# Binder mutants against cytochrome c oxidase subunit 12

The target is mitochondrial cytochrome c oxidase subunit 12 from Neurospora crassa.

Target sequence: MSDDERVTKPFKFVTGVDARFPNVNQTKHCWQNYVDYHKCILAKGEDFAPCRQFWLAYRSLCPSGWYQRWDEQREAGNFPVKLE

Starting minibinder: STGLTPEEIRARMRELREQMNALMERMRQQGISREMLEEMARLYKEYLQLFDELADRGELSEQDMREFDQLAEAMHRTMGPEEIFFVVYQALQ

Computed backbone of the complex, before any changes:
């Protein structure tokens, strides 16, 4: 029985960023936008609208547990990257 | 900018969330197709544009932010990393 009208298998399209490591692209961009958001607001202030692009990206790309843990690390002084 | 009131923006955002939730239910029931991801990306792009407009106008509320986070969480429960990246990357272009 063929079922050509349904997609029941993992899809395999590529986003065009790095075809060899698609999962790495989501993770890399999640992290990069999180860091860039916090660098942006520390340099420009929380009300600087252009920082919002980074906020939208990391909130969309990252699992919430990841940035919640990173928020805790920043507040505790344990964050692994210098933001200033 | 839309020329809409904040109430009209939120009403459209609610319609978009309802459509995205329904689409995610189809994904869970039927599997994920490229056409579904393209549709999701179009809906999410409009949602983010409206969210950004509320923020630009100083009208973004805590409830708006909670609803955004809930939508993102639903997306992560429904789609894998490759699908998430496709949808978000397309929406933020």
């Amino acid at each position: 029985m063929s079922d050509d009208e349904r997609v029941t298998k993992p899809f395999k399209f590529v986003t065009g960023v790095d075809a060899r490591f698609p999962n790495v692209n989501q993770t890399k961009h999640c992290w990069q936008n999180y860091v860039d958001y916090h660098k942006c607001i520390l340099a420009k202030g929380e009300d600087f609208a252009p920082c919002r692009q980074f906020w939208l990206a990391y909130r969309s790309l990252c699992p919430s547990g990841w940035y919640q843990r990173w928020d805790e690390q920043r507040e505790a002084g344990n964050f692994p990257v210098k933001l200033e | 900018s839309t020329g809409l009131t904040p109430e009209e923006i939120r009403a459209r955002m609610r319609e978009l969330r309802e459509q995205m939730n329904a689409l995610m239910e189809r994904m869970r029931q039927q599997g994920i197709s490229r056409e579904m991801l393209e549709e999701m990306a179009r809906l999410y792009k409009e949602y983010l544009q409206l969210f950004d407009e509320l923020a630009d106008r100083g009208e973004l509320s805590e409830q708006d932010m909670r609803e955004f986070d809930q939508l993102a969480e639903a997306m992560h429960r429904t789609m894998g990393p490759e699908e998430i990246f496709f949808v978000v990357y397309q929406a933020l272009q």

Nothing here was measured; all structures and outcomes are computed predictions.

## Helix 2 and the loop before it

Mutant 1 changes binder glycine 31 to tyrosine and tyrosine 44 to asparagine. Gly31 has no lasting target contact, while Tyr44 lies against target Ser60 and hydrogen-bonds to it. Where does this mutant land relative to the start?

Prediction: Far below it, so the start remains the working design. The binder shifts, Tyr31 meets target Arg6, Val7 and Thr8, and Asn44 loses hold of Ser60. Asparagine is probably too short to replace the tyrosine, though either mutation could be responsible.

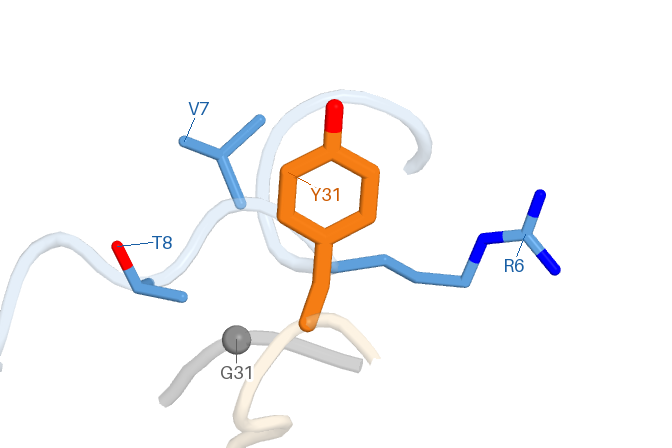
Glycine 31 to tyrosine beside target Arg6, Val7 and Thr8, with the old side chain gray, the new one orange and target residues blue. In every panel, a dashed line is a polar contact in that particular model; the discussion ignores those that don't recur across predictions.

Mutant 2 changes serine 33 to threonine, at a binder loop position with no regular target partner. If built, would it beat the working design?

Prediction: Probably not; they would be even, and serine stays. Thr33 finds no partner either, although binder Met65 now touches target Trp55.

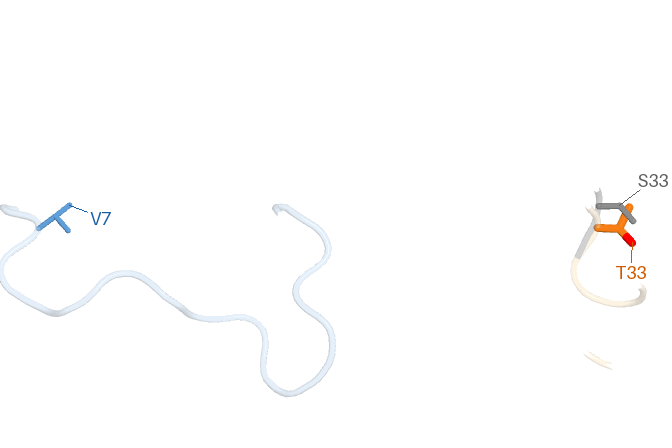
Serine 33 to threonine, with target Val7.

## Helix 4 and its surroundings

Mutant 3 changes binder glutamate 73 to aspartate and phenylalanine 85 to methionine. Glu73 grazes target Ser64, and Phe85 rests against target Asn25, Gln26 and His29. In what direction, if any, would binding move?

Prediction: It stays put, and neither mutation is kept. Asp73 still grazes Ser64, and Met85 retains Gln26 and His29 while nearby contacts rearrange. An aromatic ring seems dispensable here.

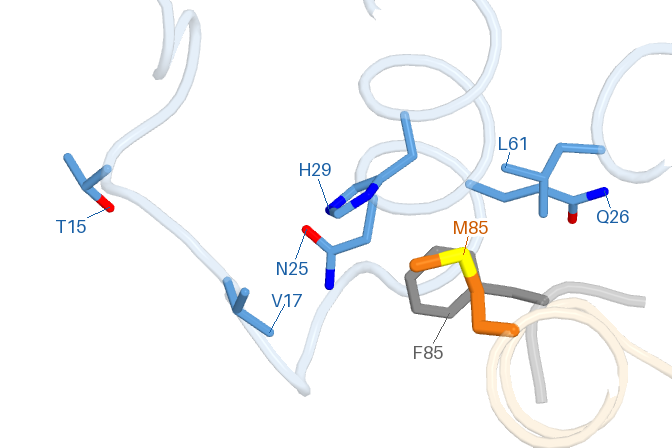
Phenylalanine 85 to methionine, with target Thr15, Val17, Asn25, Gln26 and His29.

Mutant 4 changes binder phenylalanine 85 to glutamate, replacing the ring against target Asn25, Gln26 and His29 with a charge. Does this improve binding, or is it a liability?

Prediction: It improves binding slightly and becomes the working design. The binder repositions, leaving Glu85 just brushing target Phe11, His29 and Leu61, while binder Tyr89 gains a hydrogen bond to His29. The benefit may come from that rearrangement more than from glutamate's own contacts.

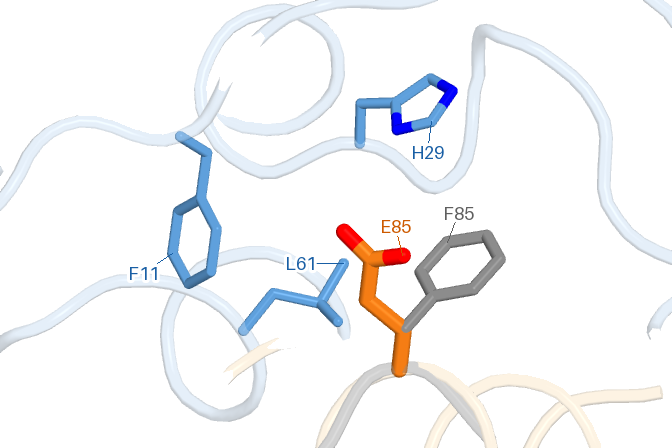
Phenylalanine 85 to glutamate, with target Phe11, His29 and Leu61 and the old binder overlaid on the new pose.

## The loops and helix ends

Mutant 5 changes binder serine 33 to threonine, now alongside Glu85. Ser33 still has no stable contact. Would this swap be an upgrade?

Prediction: No, more of a wash, and it is dropped. Thr33 stays unengaged, and new contacts elsewhere, including a hydrogen bond from binder Glu73 to target Ser64, bring no evident advantage.

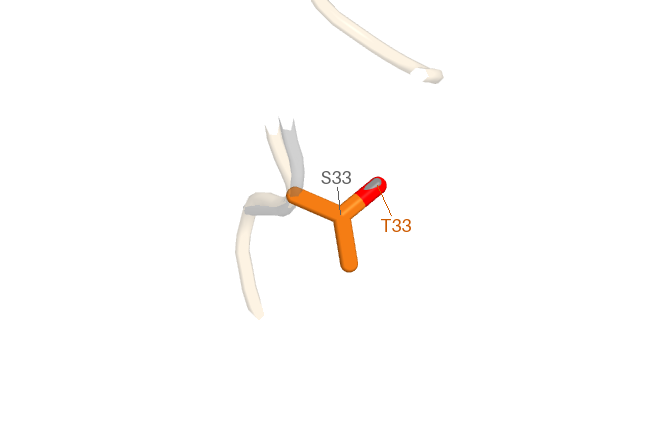
Serine 33 to threonine in overlaid poses, with no target residue close enough to draw.

Mutant 6 changes binder arginine 77 to lysine, methionine 79 to leucine and glutamine 93 to asparagine. Met79 skims target Arg6; the others have no consistent partner. Where does it land relative to the working design?

Prediction: Slightly below it, so all three are discarded. None of the new side chains holds the target. Contacts appear elsewhere, with target Thr8 and Phe11, so the interface offers no clear explanation.

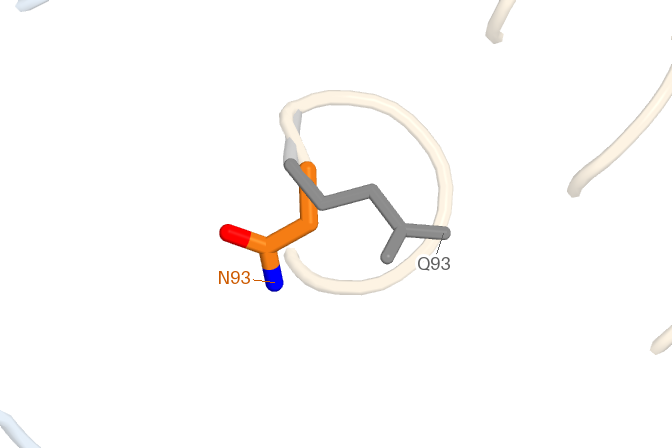
Glutamine 93 to asparagine in overlaid poses, with no target residue in range.

## Contacts with target Arg52 and His29, and the periphery

Mutant 7 changes binder aspartate 52 to serine and tyrosine 89 to threonine. Asp52, in helix 2, forms a salt bridge with target Arg52. Tyr89, in helix 4, hydrogen-bonds to target His29 and leans on Leu61. If built, would it beat the working design?

Prediction: Most likely, yes, and both mutations carry forward. Ser52 only grazes target Arg52 and Leu56, Thr89 makes no lasting contact, and the pose shifts. Lost contacts do not explain a gain; perhaps a smaller side chain lets the binder settle better.

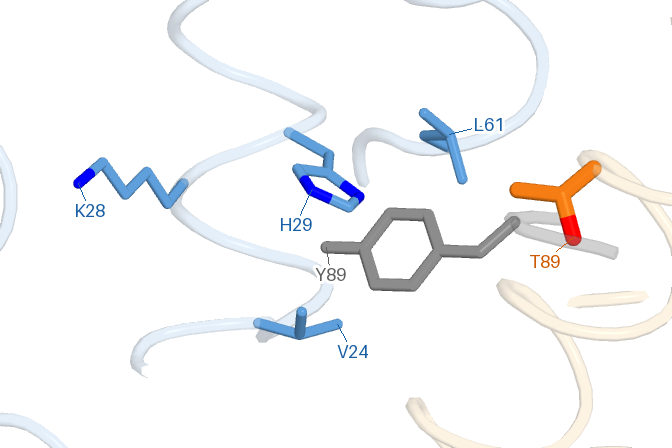
Tyrosine 89 to threonine, with target Val24, Lys28, His29 and Leu61.

Mutant 8 changes binder glutamate 35 to alanine, at a helix 2 position that does not engage the target. Which way, if any, would binding move?

Prediction: Neither way, and glutamate stays. Ala35 is equally uninvolved, suggesting that this charge matters little to the interface.

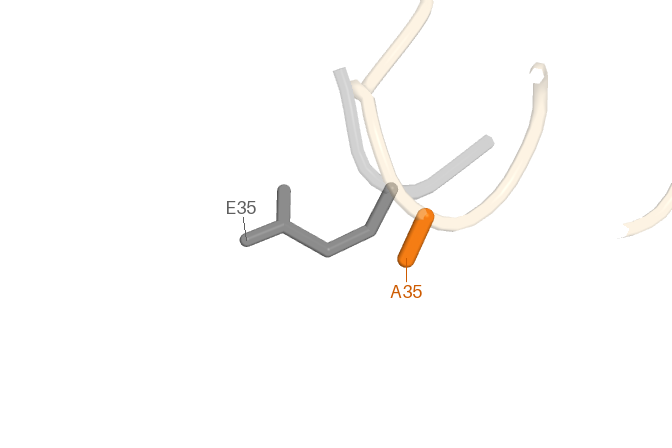
Glutamate 35 to alanine, with no target residue near enough to show.

Mutant 9 changes threonine 5 to serine in the binder's opening loop, where Thr5 lacks a target partner. Is that a help or a liability?

Prediction: Neither, and it is not kept. Ser5 also lacks a partner, and hydrogen bonds gained elsewhere, to target Tyr67 and the Leu61 backbone, seem to add little.

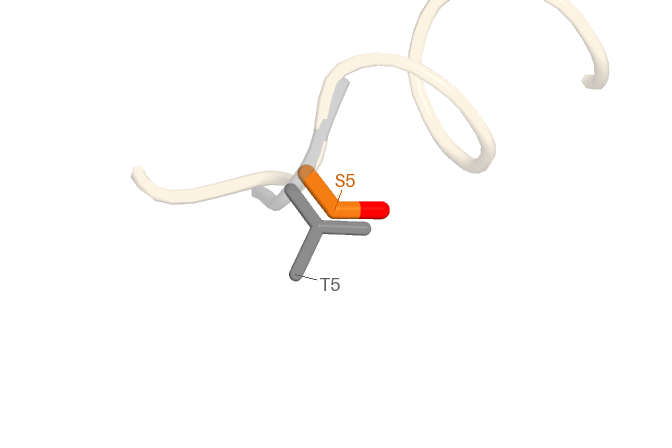
Threonine 5 to serine, with no target residue in range.

Mutant 10 changes binder serine 33 to threonine and serine 52 to aspartate. Ser33 is unengaged, and Ser52 brushes target Arg52 and Leu56. Would swapping these in be an upgrade?

Prediction: No, a wash, and both serines stay. Thr33 remains free, while Asp52 restores the salt bridge to target Arg52 and binder Glu85 loses its packing against target Gln26. Since aspartate returns at no apparent cost, mutant 7 probably owes more to Thr89.

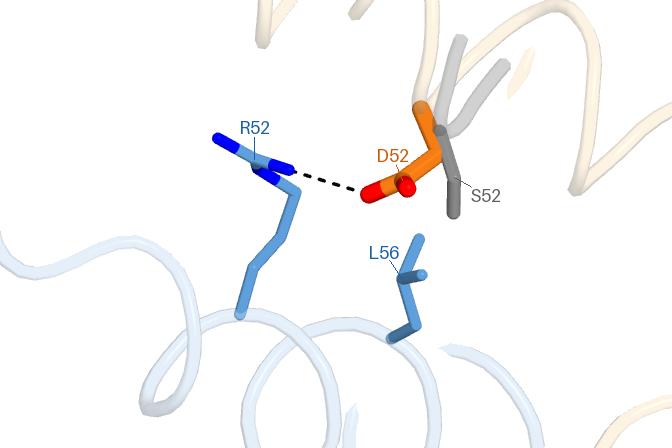
Serine 52 to aspartate, with target Arg52 and Leu56.

## Helix 3 and its neighbors

Mutant 11 changes binder serine 52 to tryptophan, aspartate 69 to serine and histidine 76 to tyrosine. Ser52 lightly touches target Arg52 and Leu56. Asp69 forms a salt bridge with target Arg59, and His76 hydrogen-bonds to the target's Ser60 backbone while resting on Cys62 and Pro63. Where does this mutant land?

Prediction: Far below the working design, which stands. No reliable binding arrangement emerges, so new contacts cannot be assigned. Losing helix 3's polar anchors or crowding the interface with larger rings could each be responsible.

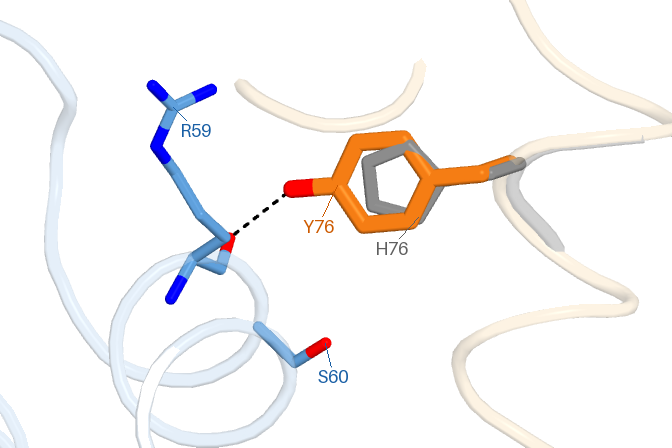
Histidine 76 to tyrosine in overlaid poses, with target Arg59 and Ser60.

Mutant 12 changes binder leucine 4 to methionine, alanine 72 to valine and glutamate 85 to tyrosine. Leu4 has no stable contact, and Ala72 grazes target Arg59. In the current pose, Glu85 lies against target Gln26 and hydrogen-bonds to its backbone and to His29. If built, would this beat the working design?

Prediction: Most likely, yes, though slightly, and all three carry forward. Met4 stays unengaged, Val72 sits against target Ser60, and Tyr85 covers target Asn25, Gln26 and His29 while hydrogen-bonding to His29. Tyrosine may combine phenylalanine's packing with a polar bond, and valine may fill space, but their contributions cannot be separated.

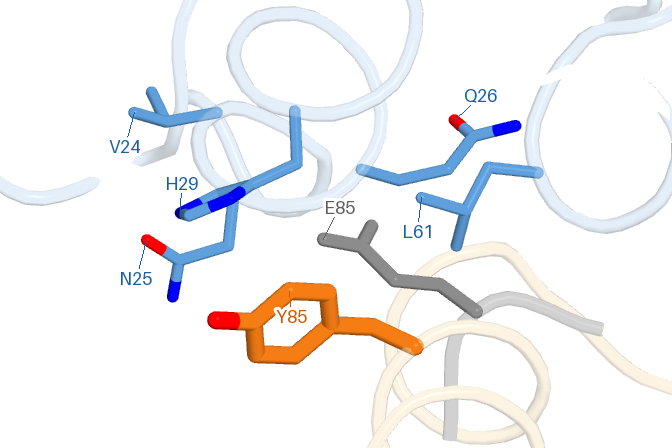
Glutamate 85 to tyrosine, with target Val24, Asn25, Gln26, His29 and Leu61.

## Either end of helix 2

Mutant 13 changes binder serine 33 to threonine in this new background, where Ser33 again has no regular partner. In what direction would binding move?

Prediction: It stays put, and serine is retained. Thr33 brushes target Phe13, as binder Arg34 settles against it too, but these contacts may be too peripheral to matter.

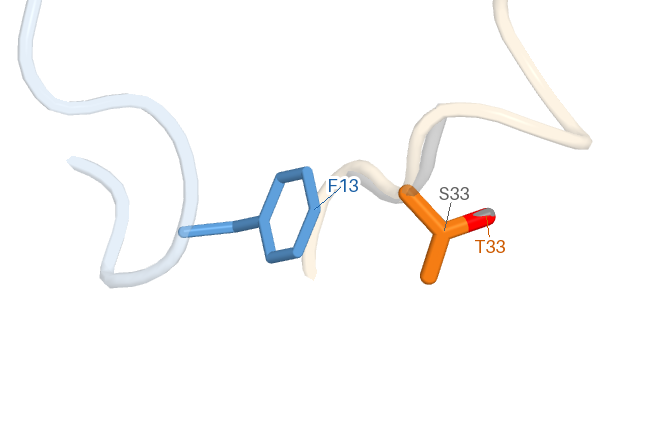
Serine 33 to threonine in overlaid poses, with target Phe13.

Mutant 14 changes binder serine 52 to aspartate alone. Ser52 still skims target Arg52 and Leu56. Does this improve binding, or is it a liability?

Prediction: Neither, and it is not kept. The salt bridge to target Arg52 returns, but binder Asp56 already pairs with that arginine, which may make another acid redundant.

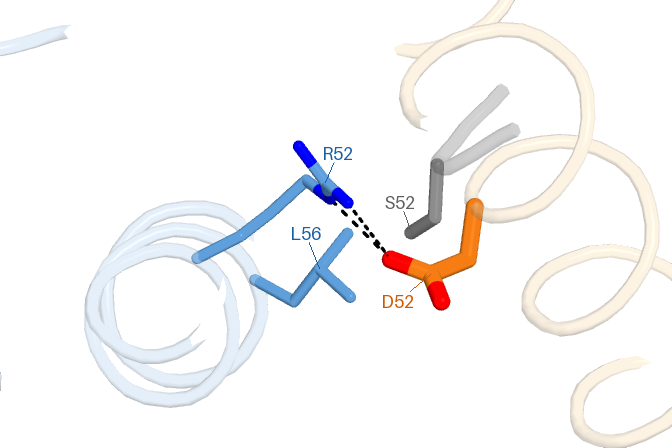
Serine 52 to aspartate, with target Arg52 and Leu56.

## The whole interface

The best design is mutant 12, predicted to bind far better than the start, with a confidently modelled interface. It differs from the start by carrying Met4, Ser52, Val72, Tyr85 and Thr89.

Final sequence: STGMTPEEIRARMRELREQMNALMERMRQQGISREMLEEMARLYKEYLQLFSELADRGELSEQDMREFDQLVEAMHRTMGPEEIYFVVTQALQ

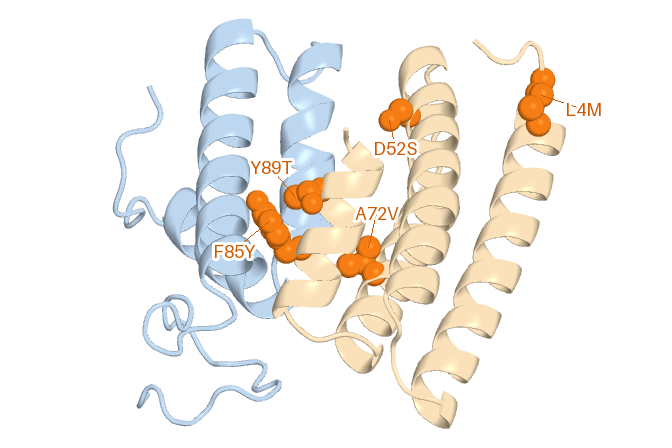
The final complex, with the target pale blue, the binder pale orange and side chains that differ from the start as orange spheres.

The predictions favor a binder that covers the target helix from Trp55 to Leu61 with nonpolar side chains: aromatic Phe51 and Phe68, along with Met65, Val72, Ile84, Val88 and Leu92. Around them, binder Tyr44 and His76 hydrogen-bond to target Ser60, and binder Asp56 and Asp69 pair with target Arg52 and Arg59. These roles come from the modelled structure, as none was tested alone.

Near target Gln26 and His29, binder position 85 accepts varied side chains, with a slight apparent preference for those able to hydrogen-bond, and position 89 seems to suit a small one. Serine and aspartate serve equally at binder position 52, and the mutations at 5, 33 and 35 offer nothing. The predictions argue against disturbing binder Tyr44, Asp69 or His76, or adding bulk at 31 or 52, although each warning rests on combined mutations.